How can a small helical protein complement a surface where exposed aromatic rings lie among acidic and basic side chains? That is the problem posed by this site on Expansin-B6 from Oryza sativa subsp. japonica. Covering its strands and loops shields nonpolar surface, but also strips water from polar groups that then need new partners. Every structure and binding outcome here is computed, and none comes from an experiment.

The target sequence: KGHPVNYNVSDASAYGSGWLPARATWYGAPTGAGPDDNGGACGFKNVNQYPFSSMTSCGNEPIFKDGKGCGSCYQIRCNKDPSCSGNIETVIITDMNYYPVARYHFDLSGTAFGAMAKPGLNDKLRHSGIIDIQFRRVPCNYPGLKINFHVEEGSNPVYFAVLVEYEDLDGDVVQVDLMESKSAYGGATGVWTPMRESWGSIWRLDSNHRLQAPFSLRIRSDSGKTLVANNVIPANWSPNSNYRSIVQFS

The starting minibinder, 68 residues long: DALEEIEAQIRSLLRDMRPFPPAHEKFHGMFNDAKTIGDPDVRLGQLRLIYKAMQDRYRAELAAKAAQ

The predicted pose of the binder on its target:
């Protein structure tokens, strides 16, 4: 028991903190999120397609958290500029802000930025340049979608890298562990090896032996929830391949 | 050597990619991570894949800019 600590400033990534102020800019074209592989520093694929649907944003350090914030979901709104609608929109963090303009800075896709404007006024709102917004962290919600594991190009039995996508709730992943099988026919070894965060939402394992698939992957989210995707990476796995699990946070 | 050569090529292309911040940040992260790979054969392979991807993306960014 010590002195109460008066926190006038809420953690940007904490749930239930109420609306916090931020500044917003936008990147790329007036619509879209750039090329589909424009998951920026998070490494996400197909950002213009479901479930991202171009509703993406860069976040500065308190939001991006050196990659650990990748995949987190935030509600945003603006109501100060006359072109702002006040509508609440949800964005997914896919990148880091290169030059933050404020303590909290969202650099939004054209689609996400435009969604805050009154109909027909998105160009006028963009012309204002840097605008005031409010934001709050919210659980991600991908109805019917199971967590995807993309084995990254260049992976081999001694260097295995995997991208984790489509996590409900927290949206972000703070640890991934890999369990090998006893043989190509399976058989749990019972040994979980921690992977290292490579970059963004991509995790890697540098191995001193040839890793024996099928691999099970265990993931932990920001709030500490854990999921296991048993044998999700098959014995005949290939780099640059997707392996959709049957699990999702709930 | 081959590792020094590819790293220099990546650094040079990263400088050219600065006008395209999402691409620049992506490949800067990939480069920094790949440099930490312990096995030099794996590291060289990864750096070459990164460089190829950077070249493809840079050409696409230039083409898109020219069409504006």
């Amino acid at each position: 028991k010590g002195h109460p600590v008066n926190y006038n400033v809420s953690d940007a990534s904490a749930y239930g903190s109420g609306w916090l102020p931020a500044r917003a800019t936008w990147y790329g074209a007036p619509t879209g999120a750039g090329p589909d592989d424009n998951g920026g520093a998070c490494g996400f694929k197909n950002v213009n397609q479901y479930p991202f649907s171009s509703m993406t944003s860069c976040g500065n350090e308190p939001i991006f958290k050196d990659g650990k914030g990748c995949g987190s979901c935030y509600q945003i709104r603006c109501n100060k500029d006359p072109s702002c609608s006040g509508n609440i929109e949800t964005v997914i963090i896919t990148d880091m802000n290169y030059y933050p303009v404020a303590r909290y800075h969202f650099d939004l896709s054209g689609t996400a930025f435009g969604a805050m404007a009154k109909p027909g006024l998105n160009d006028k709102l963009r012309h204002s340049g840097i605008i005031d917004i409010q934001f709050r962290r919210v659980p991600c919600n991908y109805p019917g979608l199971k967590i995807n594991f993309h084995v990254e190009e260049g992976s081999n039995p001694v260097y295995f890298a995997v991208l984790v996508e489509y996590e409900d709730l927290d949206g972000d992943v703070v640890q991934v562990d890999l369990m090998e099988s006893k043989s190509a026919y399976g058989g749990a070894t019972g040994v979980w090896t921690p992977m290292r965060e490579s970059w963004g939402s991509i995790w890697r394992l540098d191995s001193n032996h040839r890793l024996q698939a099928p691999f099970s992957l265990r993931i932990r989210s920001d709030s500490g929830k854990t999921l296991v995707a048993n044998n999700v990476i098959p014995a005949n796995w290939s780099p640059n391949s997707n392996y959709r699990s049957i699990v999702q946070f709930s | 050597d081959a590792l020094e050569e590819i790293e220099a090529q990546i650094r040079s292309l990263l400088r050219d990619m600065r006008p395209f911040p999402p691409a620049h940040e992506k490949f800067h992260g990939m480069f920094n991570d790949a440099k930490t790979i312990g096995d030099p054969d794996v590291r060289l392979g990864q750096l070459r894949l990164i460089y190829k991807a950077m070249q493809d993306r840079y050409r696409a960014e230039l083409a898109a800019k020219a069409a504006q």

Each design is made from the best one so far, called the reference, and compared with it. Substitutions are always in the binder.

What happens when P22I, R57H and E61Y are combined? In helix 3, binder R57 forms a salt bridge with target D37 and a hydrogen bond with target N38, while E61 and helix 2's P22 only graze the target. The design ranks far worse, and no reliable pose emerges. Histidine is shorter than arginine and mostly uncharged, so a lost salt bridge is plausible, but the substitutions cannot be judged separately.

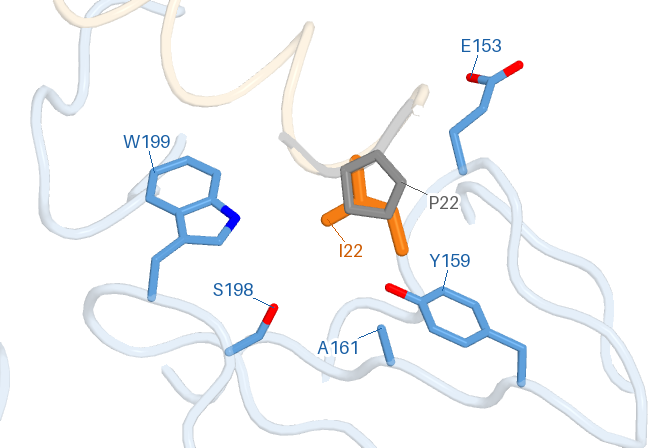
P22I near target Y159 and W199, with the old binder overlaid on the new pose, the old side chain gray, the new one orange and target residues blue. Each close-up shows one of several predicted models, with close polar atoms joined by dashes; only those that persist from model to model count as bonds in the text.

How does I37D fare alone? Binder I37, in the loop between helices 2 and 3, rests against target Y159. The substitution is predicted to weaken binding greatly, leaving the binder's placement uncertain. Aspartate probably makes a poor replacement because its charge is costly to bury and it offers the ring little nonpolar surface.

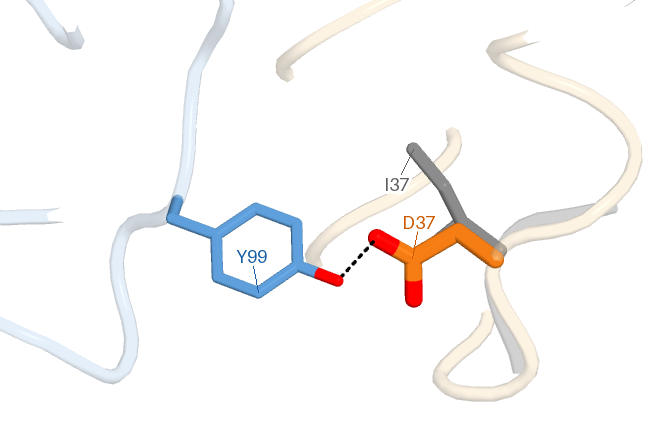
Overlay for I37D, with target Y99.

What follows from K26R, D33N and D41E? In helix 2, binder K26 pairs with target D37 and lies against G40 and W199. Binder D33 bridges to target R204, hydrogen-bonds to S198 and touches W199, whereas binder D41 has no lasting contact. This design is predicted to bind much more weakly and has no dependable pose. Removing the charge opposite R204 is a reasonable suspect, though it is not isolated here.

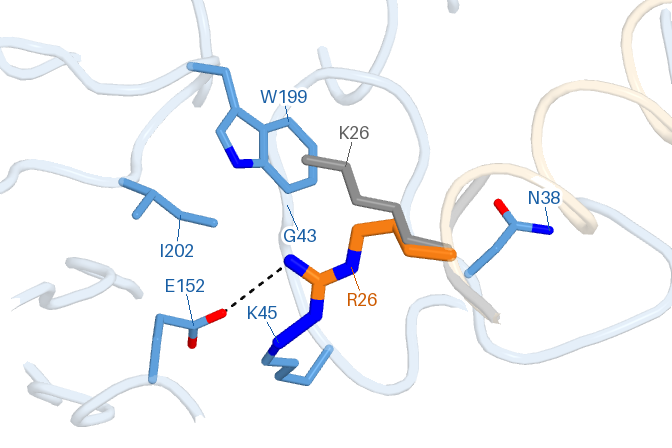
Overlay for K26R, with target N38, E152 and W199.

What does M30H do in helix 2, where the methionine lies against target W199? It is predicted to be strongly deleterious, and the new contacts cannot be assigned. A flexible, nonpolar methionine can mould itself to an indole ring, which the more rigid, polar histidine may be unable to do.

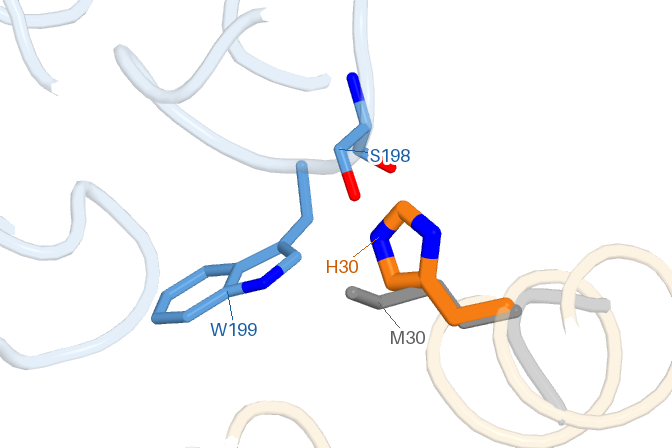
Overlay for M30H, with target S198 and W199.

Where does a design with K26R, L49A and A64R rank? Binder K26 meets target D37, G40 and W199; in helix 3, L49 leans on target E153 and A64 has no regular partner. It ranks far worse, with no trustworthy pose, so the start remains the reference. Trimming the leucine may remove useful packing, although either new arginine could contribute.

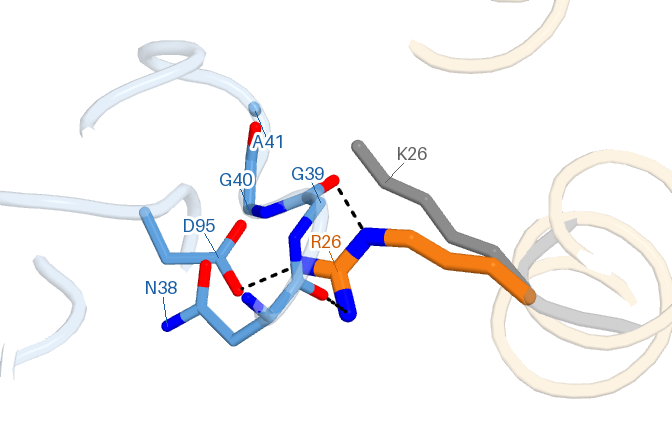
Overlay for K26R, with target N38, G40 and D95.

What is the effect of E25F, Q46N and D56K? Binder E25, in helix 2, lies against target M96 and Y98. In helix 3, Q46 hydrogen-bonds to the target backbone at E153 and G154 and touches Y159, while binder D56 makes no persistent contact. The design is predicted to bind more tightly and becomes the reference. F25 extends the packing to target Y99, N46 keeps the bond to G154, and K56 finds no steady partner. Elsewhere, binder D33 and T36 now engage target R196. A nonpolar residue probably suits the patch around M96 better than glutamate does, but the gain belongs to the whole set.

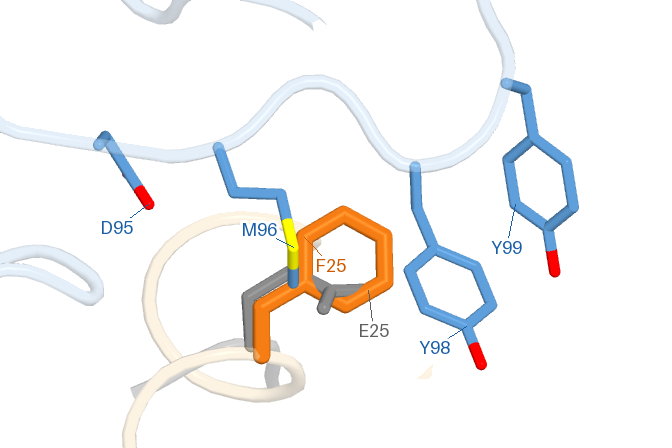
E25F beside target M96, Y98 and Y99.

How do F25E, D33N and I37D compare with this reference? Binder F25 covers target M96, Y98 and Y99, D33 pairs with target R196 and R204, and I37 touches target Y159. Binding is predicted to weaken sharply, and the pose is unresolved. I37D was deleterious alone and may suffice to explain this.

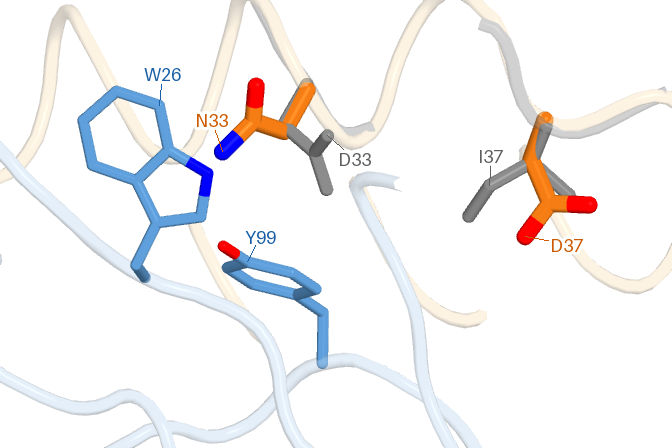
Overlay for D33N and I37D, with target W26 and Y99.

What if F25E and D33N come with N46Q instead? Besides the aromatic patch and the arginines, this involves binder N46's bond to the backbone of target G154. The design ranks far worse, with no convincing placement. Positions 25 and 46 merely regain their starting residues, which did support a defined interface, so suspicion falls on D33N: an amide can hydrogen-bond but cannot form a salt bridge.

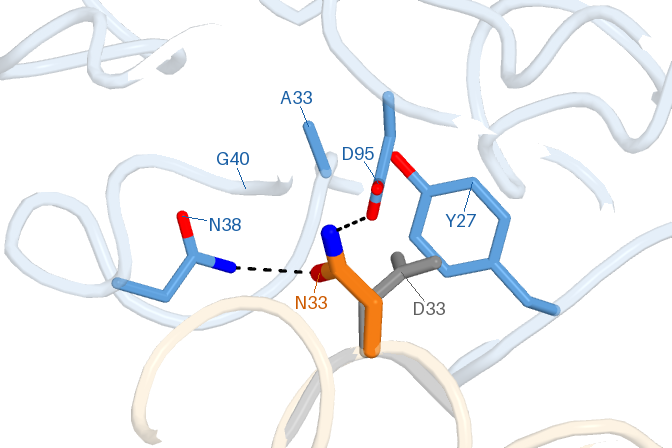
Overlay for D33N, with target Y27, N38 and D95.

What does V42T change in helix 3, where the valine sits against target Y159? The substitution is predicted to be beneficial and is carried forward. T42 keeps that packing and adds a hydrogen bond to target N156. Binder G38 and K26 gain bonds to target D206 and G40 respectively, and binder D39 meets target V158. Threonine probably helps by preserving valine's branched shape while offering a hydroxyl to a nearby amide.

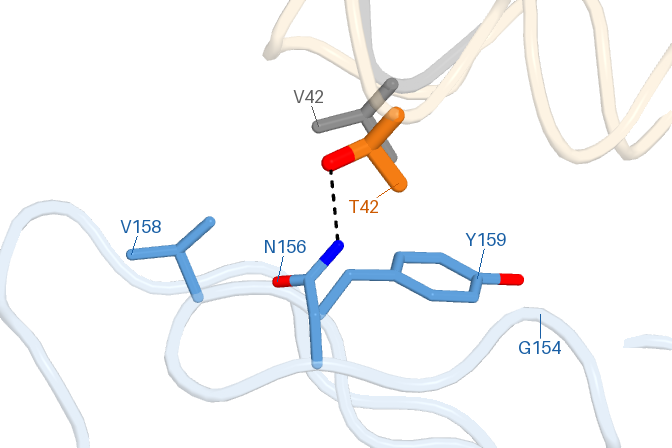
V42T beside target N156, V158 and Y159.

How does the binder respond to D33R, I37Q and K56D? Its D33 pairs with target R196 and R204, I37 rests on target Y159, and K56 now has a salt bridge to target D37. The design is predicted to bind more weakly, in a different pose. Binder R33 pairs with target D95 and D107, and Q37 hydrogen-bonds to target T25 and D107. The reversed charge may drive position 33 from the arginines toward an acidic patch, where new salt bridges apparently do not repay what is lost.

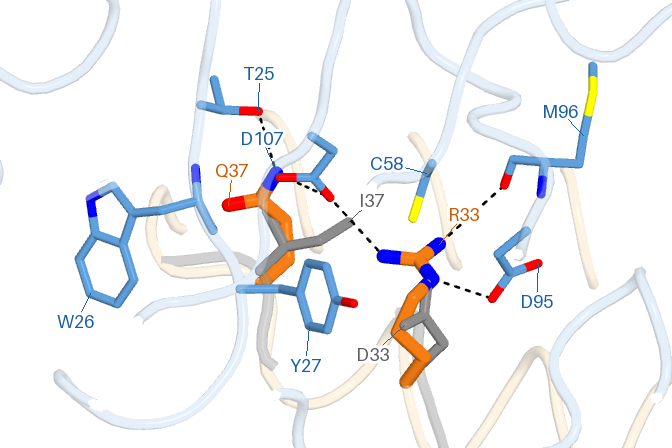
Overlay for D33R and I37Q, with target T25, D95 and D107.

What comes of P21I, P22T and K26H, all in helix 2? Binder P21 touches target Y99, P22 skims target D95 and Y98, and K26 bonds to the backbone of target G40 while resting on W199. The set is predicted to be neutral and is not kept. I21 still meets Y99, T22 settles against Y98, and H26 retains W199 while bonding to target G39 and Y98. Binder F25 loses its contact with Y99, so gains and losses may roughly cancel.

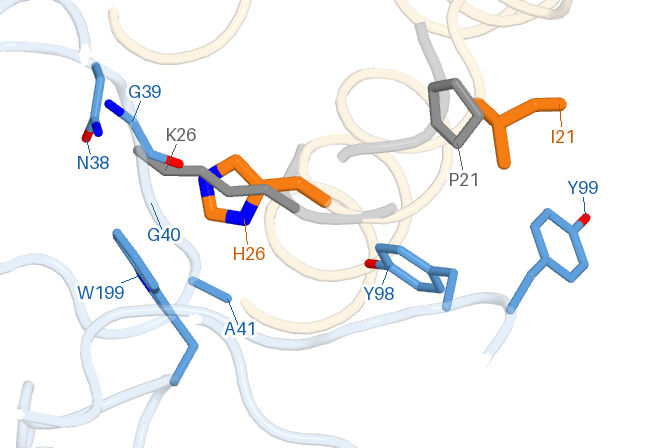
K26H and P21I beside target G39, Y98, Y99 and W199.

Do F25Y, K26R and R48E shift the ranking? Binder F25 lies on target Y98 and Y99, K26 contacts target G40 and W199, and R48 has no stable partner. The design ranks about the same, and the reference stands. Y25 keeps Y98, R26 keeps the G40 bond and reaches target A41, and the binder's links to target R196 disappear. Arginine is thus tolerated at position 26 in this setting, which cautions against blaming it for the earlier losses.

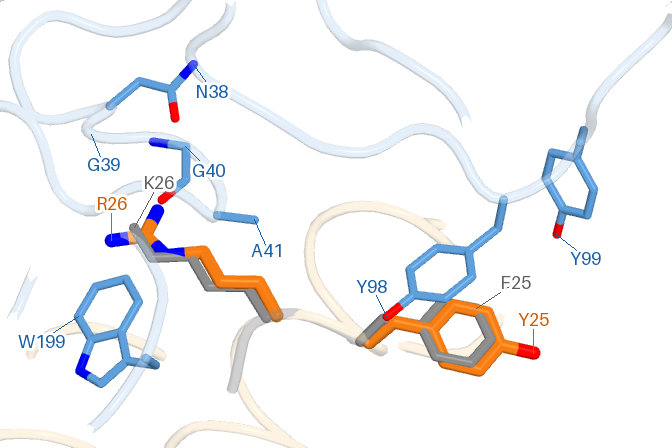
K26R and F25Y beside target G40, A41 and Y98.

What does F25V do alone, given that the phenylalanine touches target Y98 and Y99? Predicted binding is essentially unchanged, and F25 stays. V25 contacts target M96 and Y98, while binder P21 and P22 also close against Y98. An aromatic ring seems unnecessary here, perhaps because a smaller nonpolar group and its neighbours can share the packing.

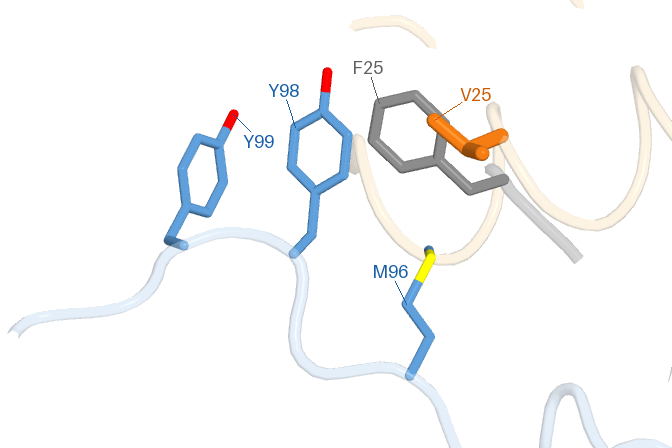
F25V beside target M96, Y98 and Y99.

How do P22L, G29L and E61D fare together? Binder P22 only brushes target D95 and Y98, and neither G29 in helix 2 nor E61 in helix 3 makes a sustained contact. The design ranks slightly better and becomes the reference. L22 reaches target Y27 and C58, L29 covers target A41, and D61 remains unengaged. Binder F25 shifts toward target A41 and M96, while the P21 and F25 contacts with target Y99 and the K26 bond to target G40 lapse. Those losses may explain why the added nonpolar packing brings only a small gain.

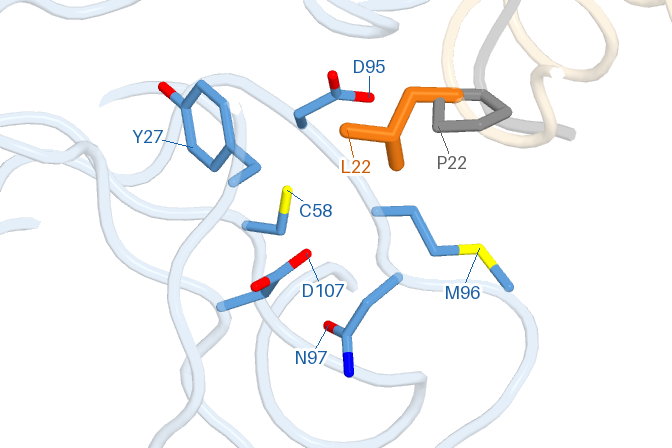
P22L beside target Y27, C58 and D95.

What results from D33N, T42V and R57E? Binder D33 pairs with target R196 and R204, T42 bonds to target N156 and touches Y159, and R57 bonds to target N38. Much weaker binding is predicted, without a credible pose. Each substitution removes a charge or hydrogen-bonding group that was in use, so the damage may be shared.

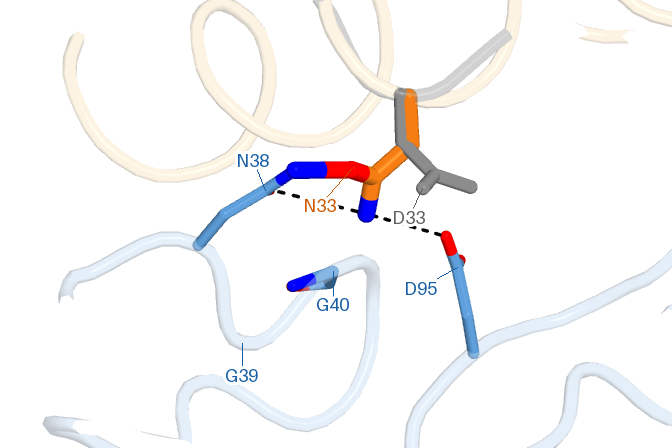
Overlay for D33N, with target N38, G40 and D95.

What about D33A, I37W and T42S? Binder D33 faces the target's arginines, I37 and T42 both contact target Y159, and T42 also bonds to target N156. The combination is predicted to be highly deleterious, and its geometry is too uncertain to read. Serine retains a hydroxyl, so the missing carboxylate and the bulky tryptophan seem likelier causes, though neither is tested alone.

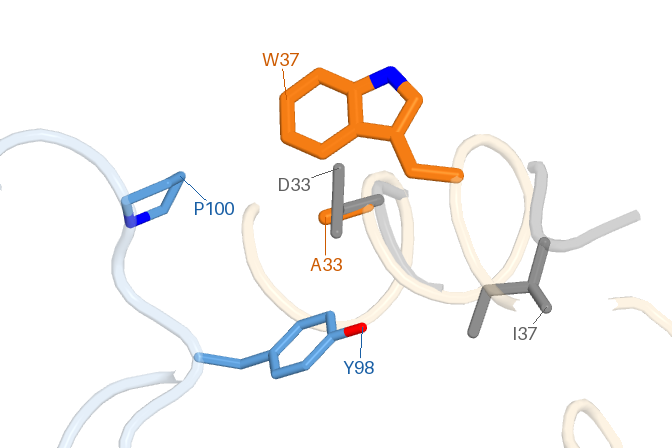
Overlay for D33A and I37W, with target Y98 and P100.

Where do L22P, I37D and T42V leave the binder? Its L22 lies on target Y27 and C58, I37 on target Y159, and T42 against target Y159 and N156. The design ranks far worse. P22 now meets target Y98, V42 keeps only the Y159 contact, and packing on target A41 is lost. The binder's new D37 leaves Y159 and forms a salt bridge with target R196, but sits close to the like charge of target D206. Repulsion and lost packing plausibly outweigh the bridge, in line with the outcome of I37D alone.

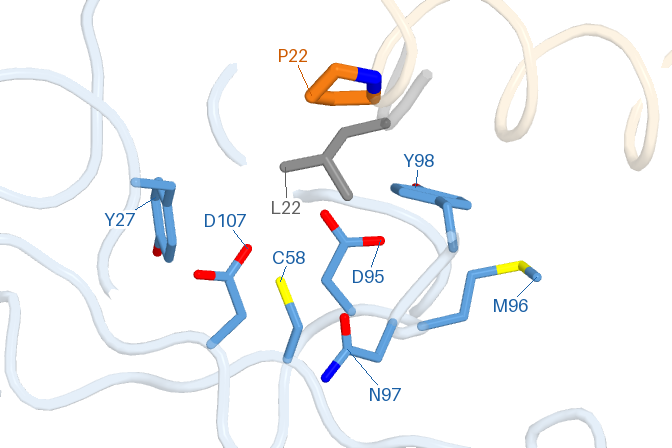
L22P beside target Y27, C58 and Y98.

The best design overall carries P22L, E25F, G29L, V42T, Q46N, D56K and E61D. It ranks far better than the start, and its interface is predicted with confidence.

Its sequence: DALEEIEAQIRSLLRDMRPFPLAHFKFHLMFNDAKTIGDPDTRLGNLRLIYKAMQKRYRADLAAKAAQ

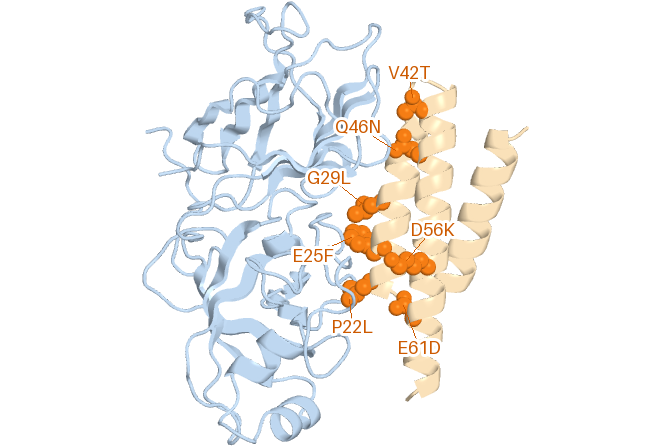
The whole final complex, with the target pale blue, the binder pale orange and side chains that differ from the start as orange spheres.

What, then, does this target want from a binder? The predictions favor aspartate at binder position 33, supported by T36, facing target R196 and R204. On either side they favor nonpolar residues against aromatic rings: M30 on target W199 and I37 on target Y159. At position 42 they prefer threonine, which packs while bonding to target N156. Single substitutions support the choices at 30, 37 and 42, whereas the case for D33 rests on combinations.

Along helix 2, nonpolar side chains at 22, 25 and 29 appear to suit target Y27, C58, M96 and A41, although 25 need not be aromatic and 26 tolerates some variation. Helix 3 places N46 at the backbone of target G154, L49 on target E153, and the basic K56 and R57 by target D37 and N38, with their individual contributions unresolved. The predictions argue against removing or reversing the charge at 33, putting histidine at 30, or putting aspartate at 37, even where the replacement finds a salt bridge of its own.